The target is a DUF3606 domain-containing protein from an unclassified Phenylobacterium, possibly just one domain of it: MRPDEPKSFDPHEPIDLRNPAKVREMTEKLDCSEDDLVEAVERVGPQPVAVAIFLGRSNALEIGA

The starting binder is an antibody Fv: VH: QITLKESGPTLVKPTQTLTLTCTFSGFSSTDEFVVFSWIRQPPGKALEWLALIFLNDVSFNNPSLKSRLTVTKDTSKNQVVLTMTNMDPVDTATYYCARSYFNRGFDYWGQGTLVTVSS VL: DIQMTQSPSSLSTSVGDRVTITCRASQGIRNNLAWYQQKPGKAPKLLIYEASSLQSGVASRFSGSGSGTDFTFTISSLQPEDVATYFCQQYSGPPTTFGQGTKLEIK

Predicted structure:
């Protein structure tokens, strides 16, 4: 990662709903609304993998085989 | 190698509580967002999903059965446990434990255990 | 809940024939669809996930297609060992649901 780039999203980093930039990044990556993202985090917790599974978006995160 | 195996009673009387244990092995409990599910199949009939549980212990029950079902997990024992209350003869079925990785369908299943509910 | 309507309910055909089975979802499920084979007395075996992705170790004569609500499963050339019941499953979030199954027999 180059020093002057913003950190890329880590698929294992918990989703922080208080950070609008992270919320936007995740809604774009998971192709979902903000309301969908909030509901998913509330129901299954903030881990991106669990949220992706809950939303039917598991392939968007593409974690090894 | 990934394995799952169901264990528990094969005969239950009406109104009793069924407890089934799924013992799993062959994958790391520290690296995976694996989803475990319980699924049943009455003789000659379609599969019915009962419940699932995430590695972080969040679970979902089939709405048609939700008050009857409890799913828990003990990763230290490599076990997922299904409890189903108030059993009835219509609950006679083969009960399966299955896992999915990223919920890509159930890639591994136990052999199943037939539970007969009769007086 | 998302209902899965699978057809036909049974099918009898000859070795070497092309087999086609369909599933329709009551609402859009993107590509969150799997196909399973189940032989008598055995657990289901995953054949296809993500509507069209072949599971590791599964013969290439099995295939799937579709997205949204309409899905097709195909066996390009039926073999004797393919006698089984076939099920679709949607997994677009809980609750997951299965089709009623298609019983495939050889004439």
């Amino acid at each position: 990662m180059r020093p002057d780039e913003p950190k890329s999203f880590d698929p294992h980093e918990p989703i922080d709903l208080r950070n609008p930039a992270k919320v936007r990044e995740m809604t774009e990556k998971l192709d979902c609304s903000e309301d969908d993202l909030v509901e998913a985090v509330e129901r299954v917790g903030p881990q991106p993998v669990a949220v992706a599974i809950f939303l039917g978006r598991s392939n968007a995160l593409e974690i090894g085989a | 190698q990934i394995t799952l195996k169901e264990s528990g009673p094969t005969l239950v009387k009406p109104t009793q509580t069924l407890t089934l244990t799924c013992t799993f092995s062959g994958f790391s409990s520290t690296d995976e967002f694996v989803v475990f599910s319980w699924i049943r199949q009455p003789p000659g009939k379609a599969l019915e999903w009962l419940a699932l549980i995430f590695l972080n212990d969040v679970s979902f029950n089939n709405p048609s059965l939700k008050s009857r079902l409890t799913v828990t997990k003990d990763t230290s024992k490599n076990q997922v446990v299904l409890t189903m209350t108030n059993m009835d003869p219509v609950d006679t079925a083969t009960y399966y434990c299955a896992r999915s990785y990223f919920n890509r369908g159930f890639d591994y299943w136990g052999q199943g255990t037939l539970v007969t509910v009769s007086s | 809940d998302i209902q899965m309507t699978q057809s036909p309910s049974s099918l009898s055909t000859s070795v070497g024939d092309r087999v086609t089975i369909t599933c329709r979802a009551s609402q859009g499920i993107r590509n969150n669809l799997a196909w399973y084979q189940q032989k008598p007395g055995k657990a289901p075996k995953l054949l296809i996930y993500e509507a069209s992705s072949l599971q590791s170790g599964v013969a290439s004569r099995f295939s799937g297609s579709g997205s949204g609500t309409d899905f097709t499963f195909t066996i390009s050339s039926l073999q004797p060992e393919d006698v089984a019941t076939y099920f679709c499953q949607q997994y677009s979030g809980p609750p997951t649901t299965f089709g009623q199954g298609t019983k495939l027999e050889i004439k």

The site is mostly helical. The target offers a hydrophobic patch of Val44, Val49, Ala50, Ile53 and Phe54, followed by a more polar stretch from Gly56 to Asn59, while its loops contribute Asp31, Gln47 and Glu62. Binder residues are marked VH or VL, and numbering runs sequentially along each chain. Every structure and outcome here is computed, not measured. Each design is compared with the parent, meaning the best design so far.

VL Arg30, in CDR-L1, forms a salt bridge with target Asp31 and lies against the like-charged target Arg57. Would VL Arg30→Ser be a gain or a loss for binding?

Result: A predicted loss. The serine design cannot be placed reliably on the target, so its contacts offer no explanation.

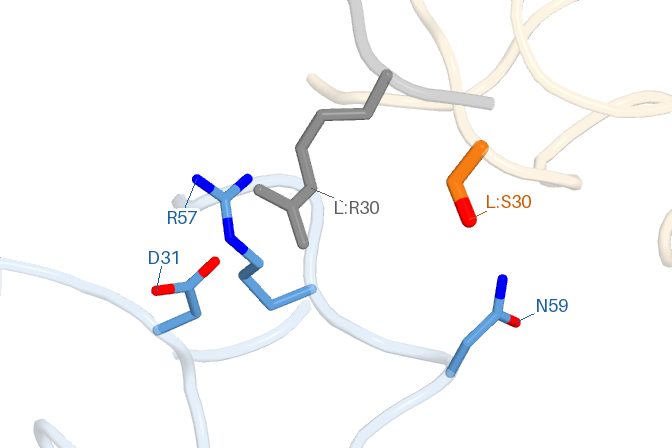
VL Arg30→Ser, with the old side chain in gray, the new one in orange, and target Asp31, Arg57 and Asn59 in blue. Dashes in these pictures mark polar contacts in a single prediction; the text follows the consensus of the predictions, so the two can differ.

VH Asn103, in CDR-H3, rests on target Ile53. Does VH Asn103→Asp improve, impair or maintain binding?

Result: It is predicted to impair binding. Aspartate keeps that contact and hydrogen-bonds to target Ser58, but VH Asn56 loses its bond to the target Val44 backbone. A charge beside the hydrophobic patch may cost more than the new bond repays.

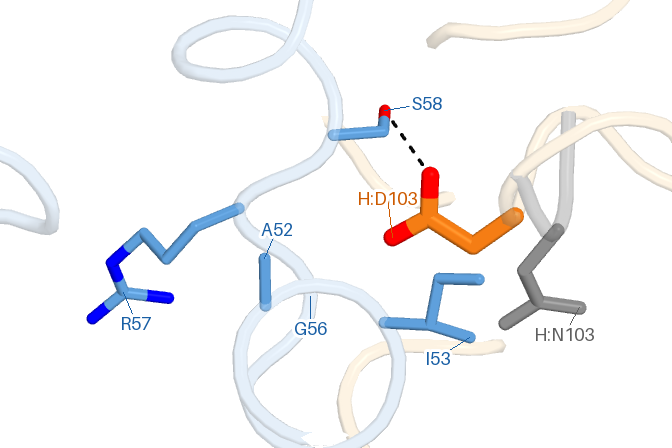
VH Asn103→Asp, with target Ile53, Gly56 and Ser58.

VH Phe54, in CDR-H2, covers target Val44, Ala50 and Ile53. What does VH Phe54→Val do to binding?

Result: It leaves predicted binding about unchanged, and the parent stays. Valine meets target Val49 and Ile53. VH Leu55 and VH Phe60 gain contacts while VH Asn56, VL Asn32 and VL Pro94 lose some, suggesting that the interface shifts to compensate for the missing ring.

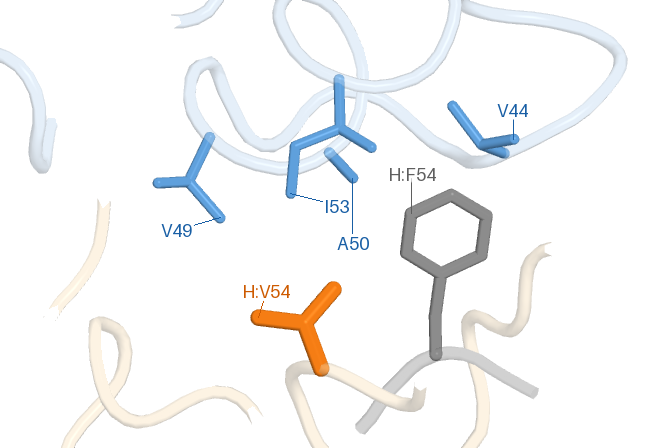
VH Phe54→Val, with target Val44, Val49, Ala50 and Ile53.

VL Tyr91, in CDR-L3, only grazes target Gly56. Should VL Tyr91→Thr go into the affinity-maturation round?

Result: Yes; it is predicted to boost binding, and this design becomes the parent. Threonine has no lasting contact with the target, but VH Asn103 now hydrogen-bonds to the target Ile53 backbone and meets target Gly56, while VH Phe102 trades target Ile63 for Glu62. Removing the bulky ring may let CDR-H3 settle more closely.

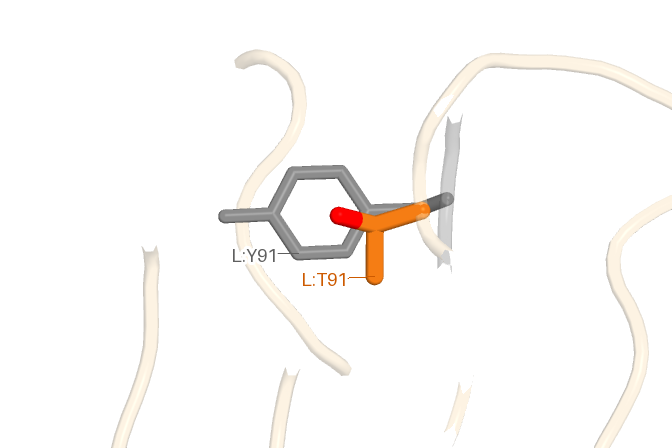
VL Tyr91→Thr, with no target residue near enough to be drawn.

VH Leu55, in CDR-H2, has no consistent partner on the target. Is VH Leu55→Phe better than the parent, worse, or the same?

Result: Better, by prediction, so it joins VL Thr91 in the new parent. The ring lies against target Gln47, probably because its broad, flat face reaches a surface that leucine cannot hold.

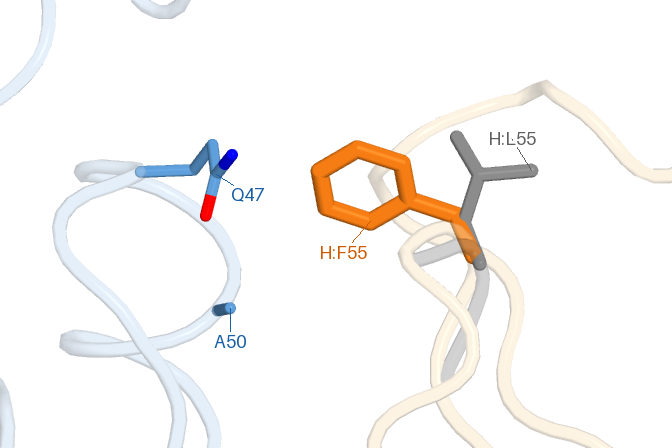
VH Leu55→Phe, with target Gln47 and Ala50.

VL Gly93, in CDR-L3, brushes target Ile53 and Phe54. What does VL Gly93→Trp do to the interaction?

Result: It greatly loosens the modelled interaction. Tryptophan presses on both residues, but VL Pro94 leaves target Phe54 and VH Asn56 loses its bond to target Val44. The indole probably wedges the partners out of register, and the loop may also need glycine's flexibility.

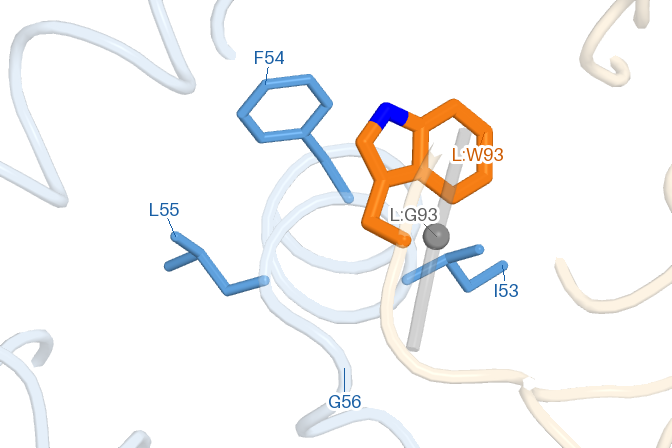
VL Gly93→Trp, with target Ile53, Phe54, Leu55 and Gly56.

In the present parent, VH Phe54 still covers target Val44, Ala50 and Ile53. Would VH Phe54→Val be a gain or a loss here?

Result: A large predicted loss. Valine scarcely reaches target Ala50 and Ile53. VL Glu50 gains a hydrogen bond to target Asn59, but VH Asn56 loses its backbone bond to target Val44, and VH Asn103 loses target Gly56 and the Ser58 backbone. The same change is neutral in the starting design, so this parent seems less able to compensate.

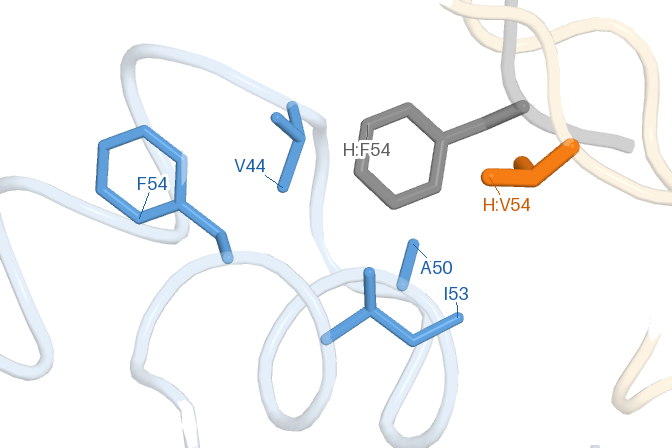
VH Phe54→Val, with target Val44, Ala50, Ile53 and Phe54.

VH Phe55 leans on target Gln47. Does VH Phe55→Met improve, impair or maintain binding?

Result: It is expected to impair binding. Methionine, like leucine, finds no stable contact. All three side chains are hydrophobic, so the shape of the ring is probably what counts.

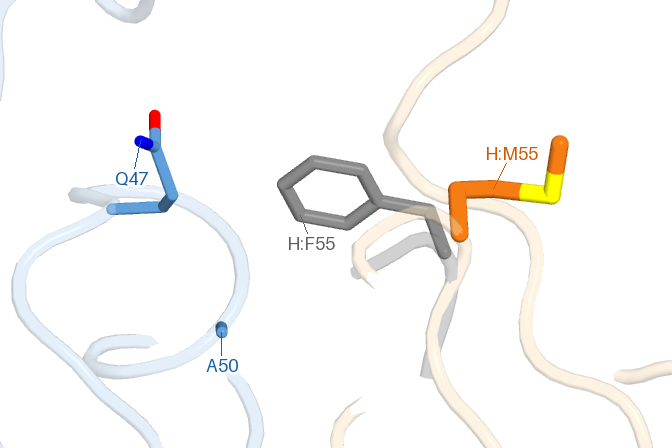
VH Phe55→Met, with target Gln47 and Ala50.

VH Asn56, in CDR-H2, hydrogen-bonds to target Gln47 and the target Val44 backbone. What does VH Asn56→Phe do to binding?

Result: It weakens predicted binding. The new ring sits on target Gln47 and Ala50 but cannot make those bonds, and VH Phe55 loses its hold on target Gln47. The neighbouring rings may compete for one surface.

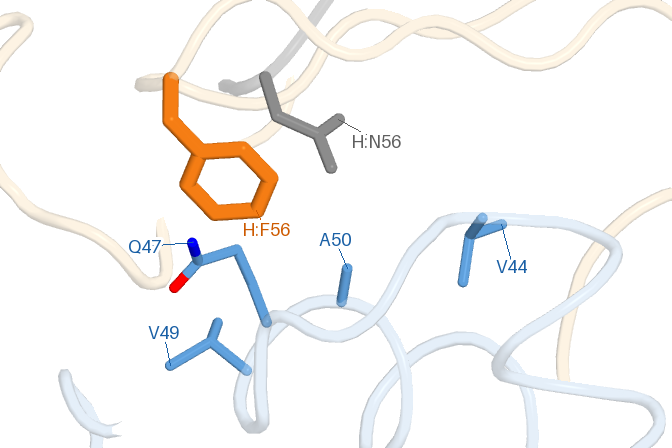
VH Asn56→Phe, with target Val44, Gln47, Val49 and Ala50.

VL Glu50, in CDR-L2, sits near another negative charge, target Glu62. Should VL Glu50→Arg go into the maturation round?

Result: Optional; computed binding seems unaffected, and the change is not kept. Arginine forms a salt bridge with target Glu62 and touches target Asn59. The cost of desolvating and ordering a long side chain may offset the attraction.

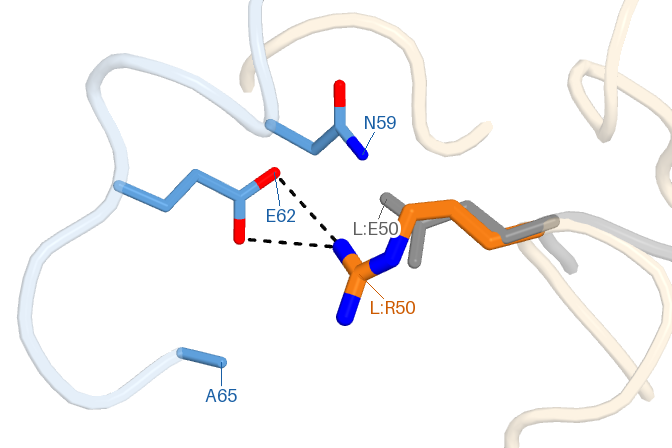
VL Glu50→Arg, with target Asn59, Glu62 and Ala65.

VH Phe33, in CDR-H1, rests against target Val49. Is VH Phe33→Arg better than the parent, worse, or the same?

Result: Better in the prediction, and this design becomes the parent. Arginine only skims target Val49 and Ile53. VH Phe102 picks up contact with target Val49, while VH Glu32 loses a hydrogen bond to target His12. These contacts do not clearly explain the gain.

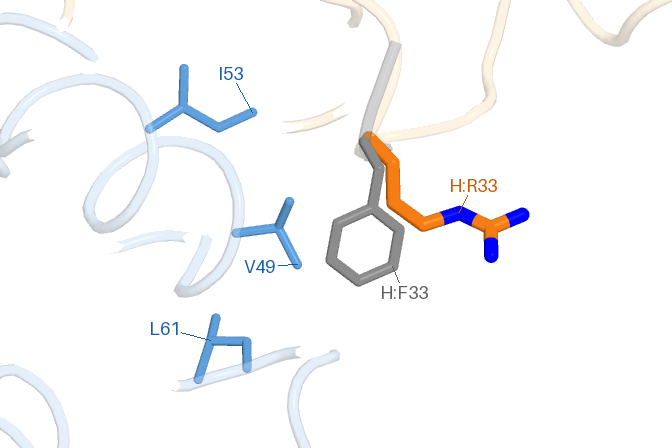
VH Phe33→Arg, with target Val49, Ile53 and Leu61.

VH Phe102, in CDR-H3, spans target Val49, Ser58 and Glu62. What does VH Phe102→Gly do to the interaction?

Result: Nothing notable; the modelled interaction holds, and the parent stays. Glycine makes only faint contact with target Ile53 and Ser58, and VH Asn103 stops packing against that serine. VH Arg33 settles onto target Val49, which may partly replace the ring.

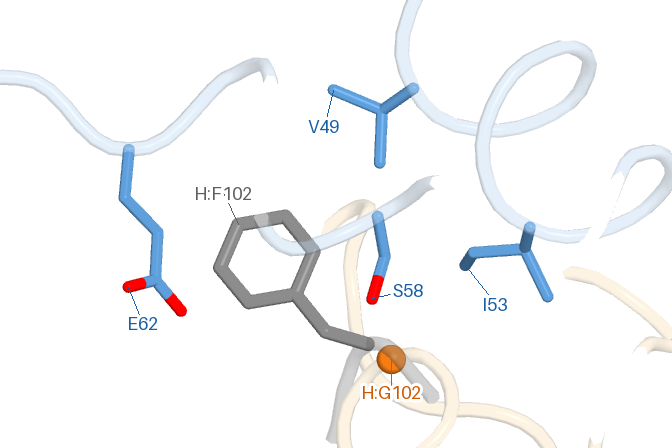
VH Phe102→Gly, with target Val49, Ile53, Ser58 and Glu62.

VL Asn31, in CDR-L1, just reaches target Asn59. Would VL Asn31→Lys be a gain or a loss?

Result: Neither one, by prediction, so asparagine stays. Lysine finds no steady partner, which suggests a peripheral position.

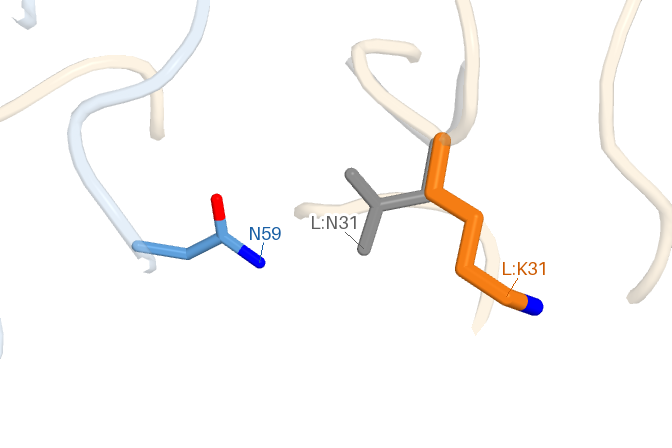
VL Asn31→Lys, with target Asn59.

VH Arg104, in CDR-H3, forms a salt bridge with target Glu62. Does VH Arg104→His improve, impair or maintain binding?

Result: It is expected to maintain binding, and arginine stays. Histidine lies against the same glutamate and hydrogen-bonds to it, apparently a fair exchange for the salt bridge.

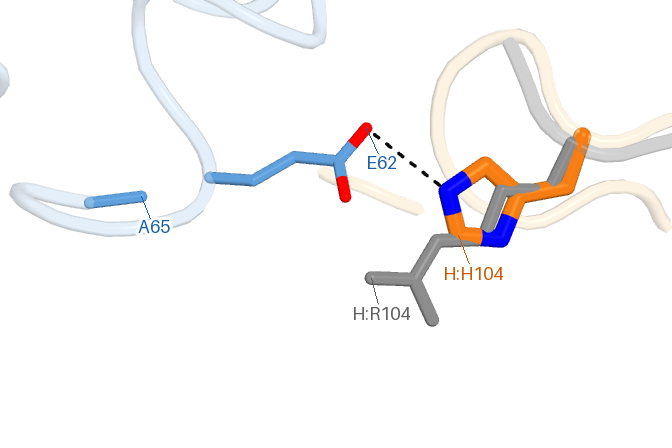
VH Arg104→His, with target Glu62 and Ala65.

VL Ser92, in CDR-L3, hydrogen-bonds to target Gly56, backbone to backbone. What does VL Ser92→Thr do to binding?

Result: It leaves computed binding about unchanged and is not carried forward. The bond persists, as is reasonable when main-chain atoms make it and the side chain grows by only a methyl group.

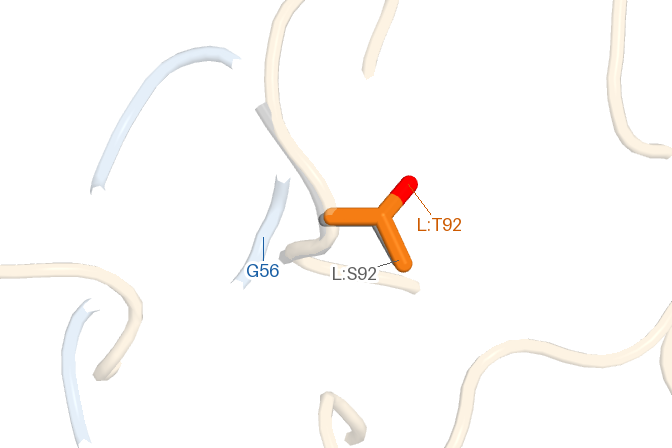
VL Ser92→Thr, with target Gly56.

VL Ser92 therefore remains, with its main-chain bond to target Gly56. Should VL Ser92→Phe go into the maturation round?

Result: No; it is predicted to undermine binding. The bond survives, and VH Glu32 regains its bond to target His12, but VL Asn32 no longer lies snugly on target Gly56. A ring may crowd a spot where serine and threonine both fit.

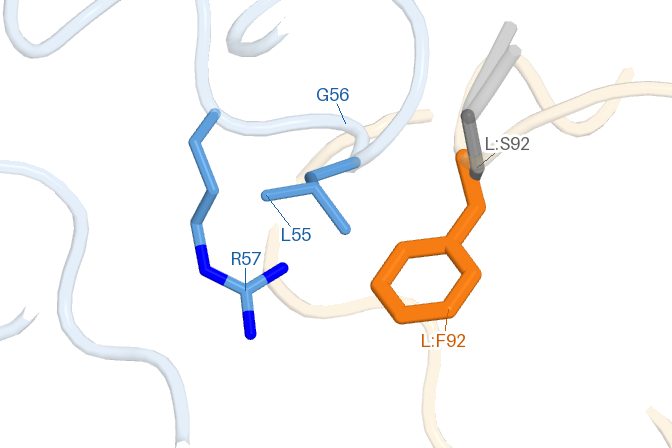
VL Ser92→Phe, with target Leu55, Gly56 and Arg57.

VH Asn56 still links target Gln47 and the target Val44 backbone. Is VH Asn56→Ser better than the parent, worse, or the same?

Result: Worse, as computed. Serine loses those hydrogen bonds and only brushes target Val44. Taken with the phenylalanine design, this suggests that the position needs both the polarity and the reach of the amide.

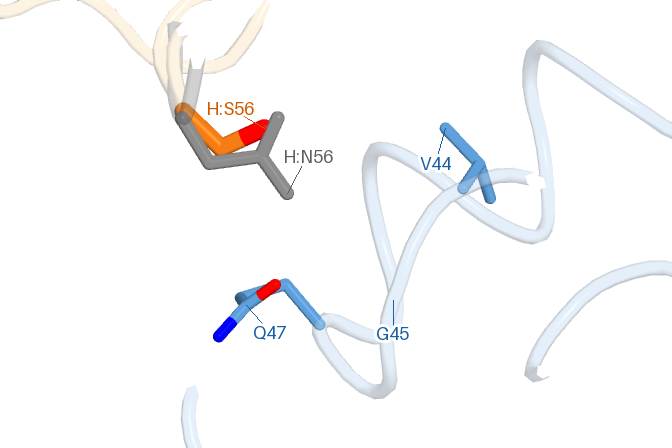
VH Asn56→Ser, with target Val44, Gly45 and Gln47.

VL Arg30 still pairs with target Asp31 and lies against target Arg57. What does VL Arg30→Gln do to the interaction?

Result: Nothing notable; the predicted interaction holds, and the parent stays. Glutamine gives up the salt bridge but keeps the packing on target Arg57, replacing charge repulsion with a hydrogen bond. Serine, tried in an earlier parent, may be too short to do likewise.

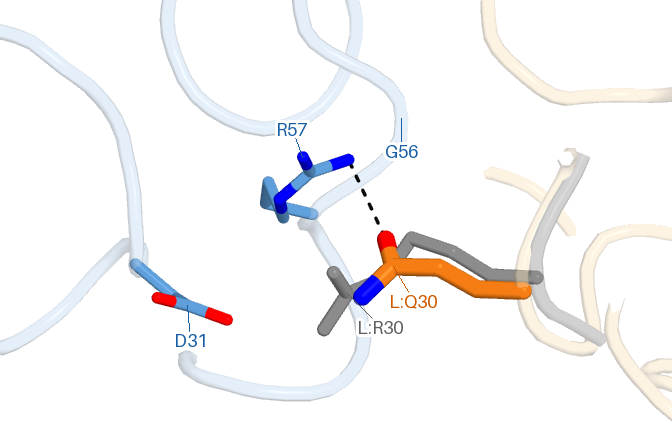
VL Arg30→Gln, with target Asp31, Gly56 and Arg57.

The best design overall carries VL Tyr91→Thr, VH Leu55→Phe and VH Phe33→Arg, and is predicted to bind far better than the start: VH: QITLKESGPTLVKPTQTLTLTCTFSGFSSTDERVVFSWIRQPPGKALEWLALIFFNDVSFNNPSLKSRLTVTKDTSKNQVVLTMTNMDPVDTATYYCARSYFNRGFDYWGQGTLVTVSS VL: DIQMTQSPSSLSTSVGDRVTITCRASQGIRNNLAWYQQKPGKAPKLLIYEASSLQSGVASRFSGSGSGTDFTFTISSLQPEDVATYFCQQTSGPPTTFGQGTKLEIK

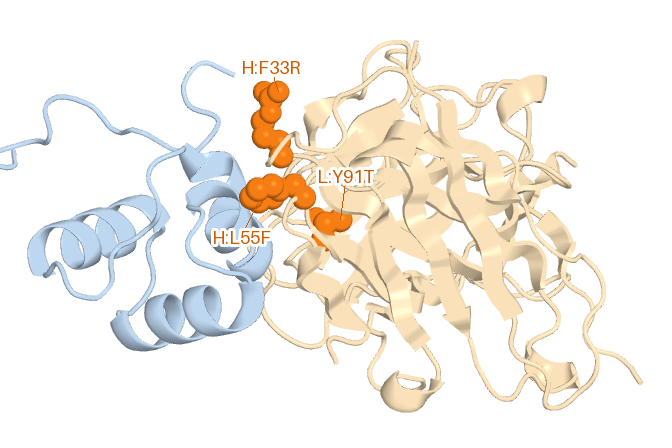
The whole final complex, with the target in pale blue, the binder in pale orange and the side chains that differ from the start as orange spheres.

So what does this target want from a binder? The predictions favor an aromatic CDR-H2, with VH Phe54 over target Val44, Ala50 and Ile53, and VH Phe55 against target Gln47. VH Val58, VH Phe60 and VL Pro94 extend the cover of the hydrophobic patch, although no design varies them. Beside this packing, the predictions favor neutral amides that bond to the target backbone: VH Asn56 at target Val44, and VH Asn103 at target Ile53, Arg57 and Ser58.

In CDR-L3 they favor small residues: threonine at VL 91, serine or threonine at VL 92, and glycine at VL 93. A long polar side chain suits VL 30, and arginine outranks phenylalanine at VH 33 for reasons that remain unclear. VL 31, VL 50, VH 102 and VH 104 tolerate the changes tried, and salt bridges to target Asp31 or Glu62 show no clear advantage in themselves.

The predictions argue against bulky rings in VL 91 to 93, a negative charge at VH 103, and giving up the rings at VH 54 and 55 or the amide at VH 56. On this surface, a new contact is worth judging by what it does to the contacts already in place.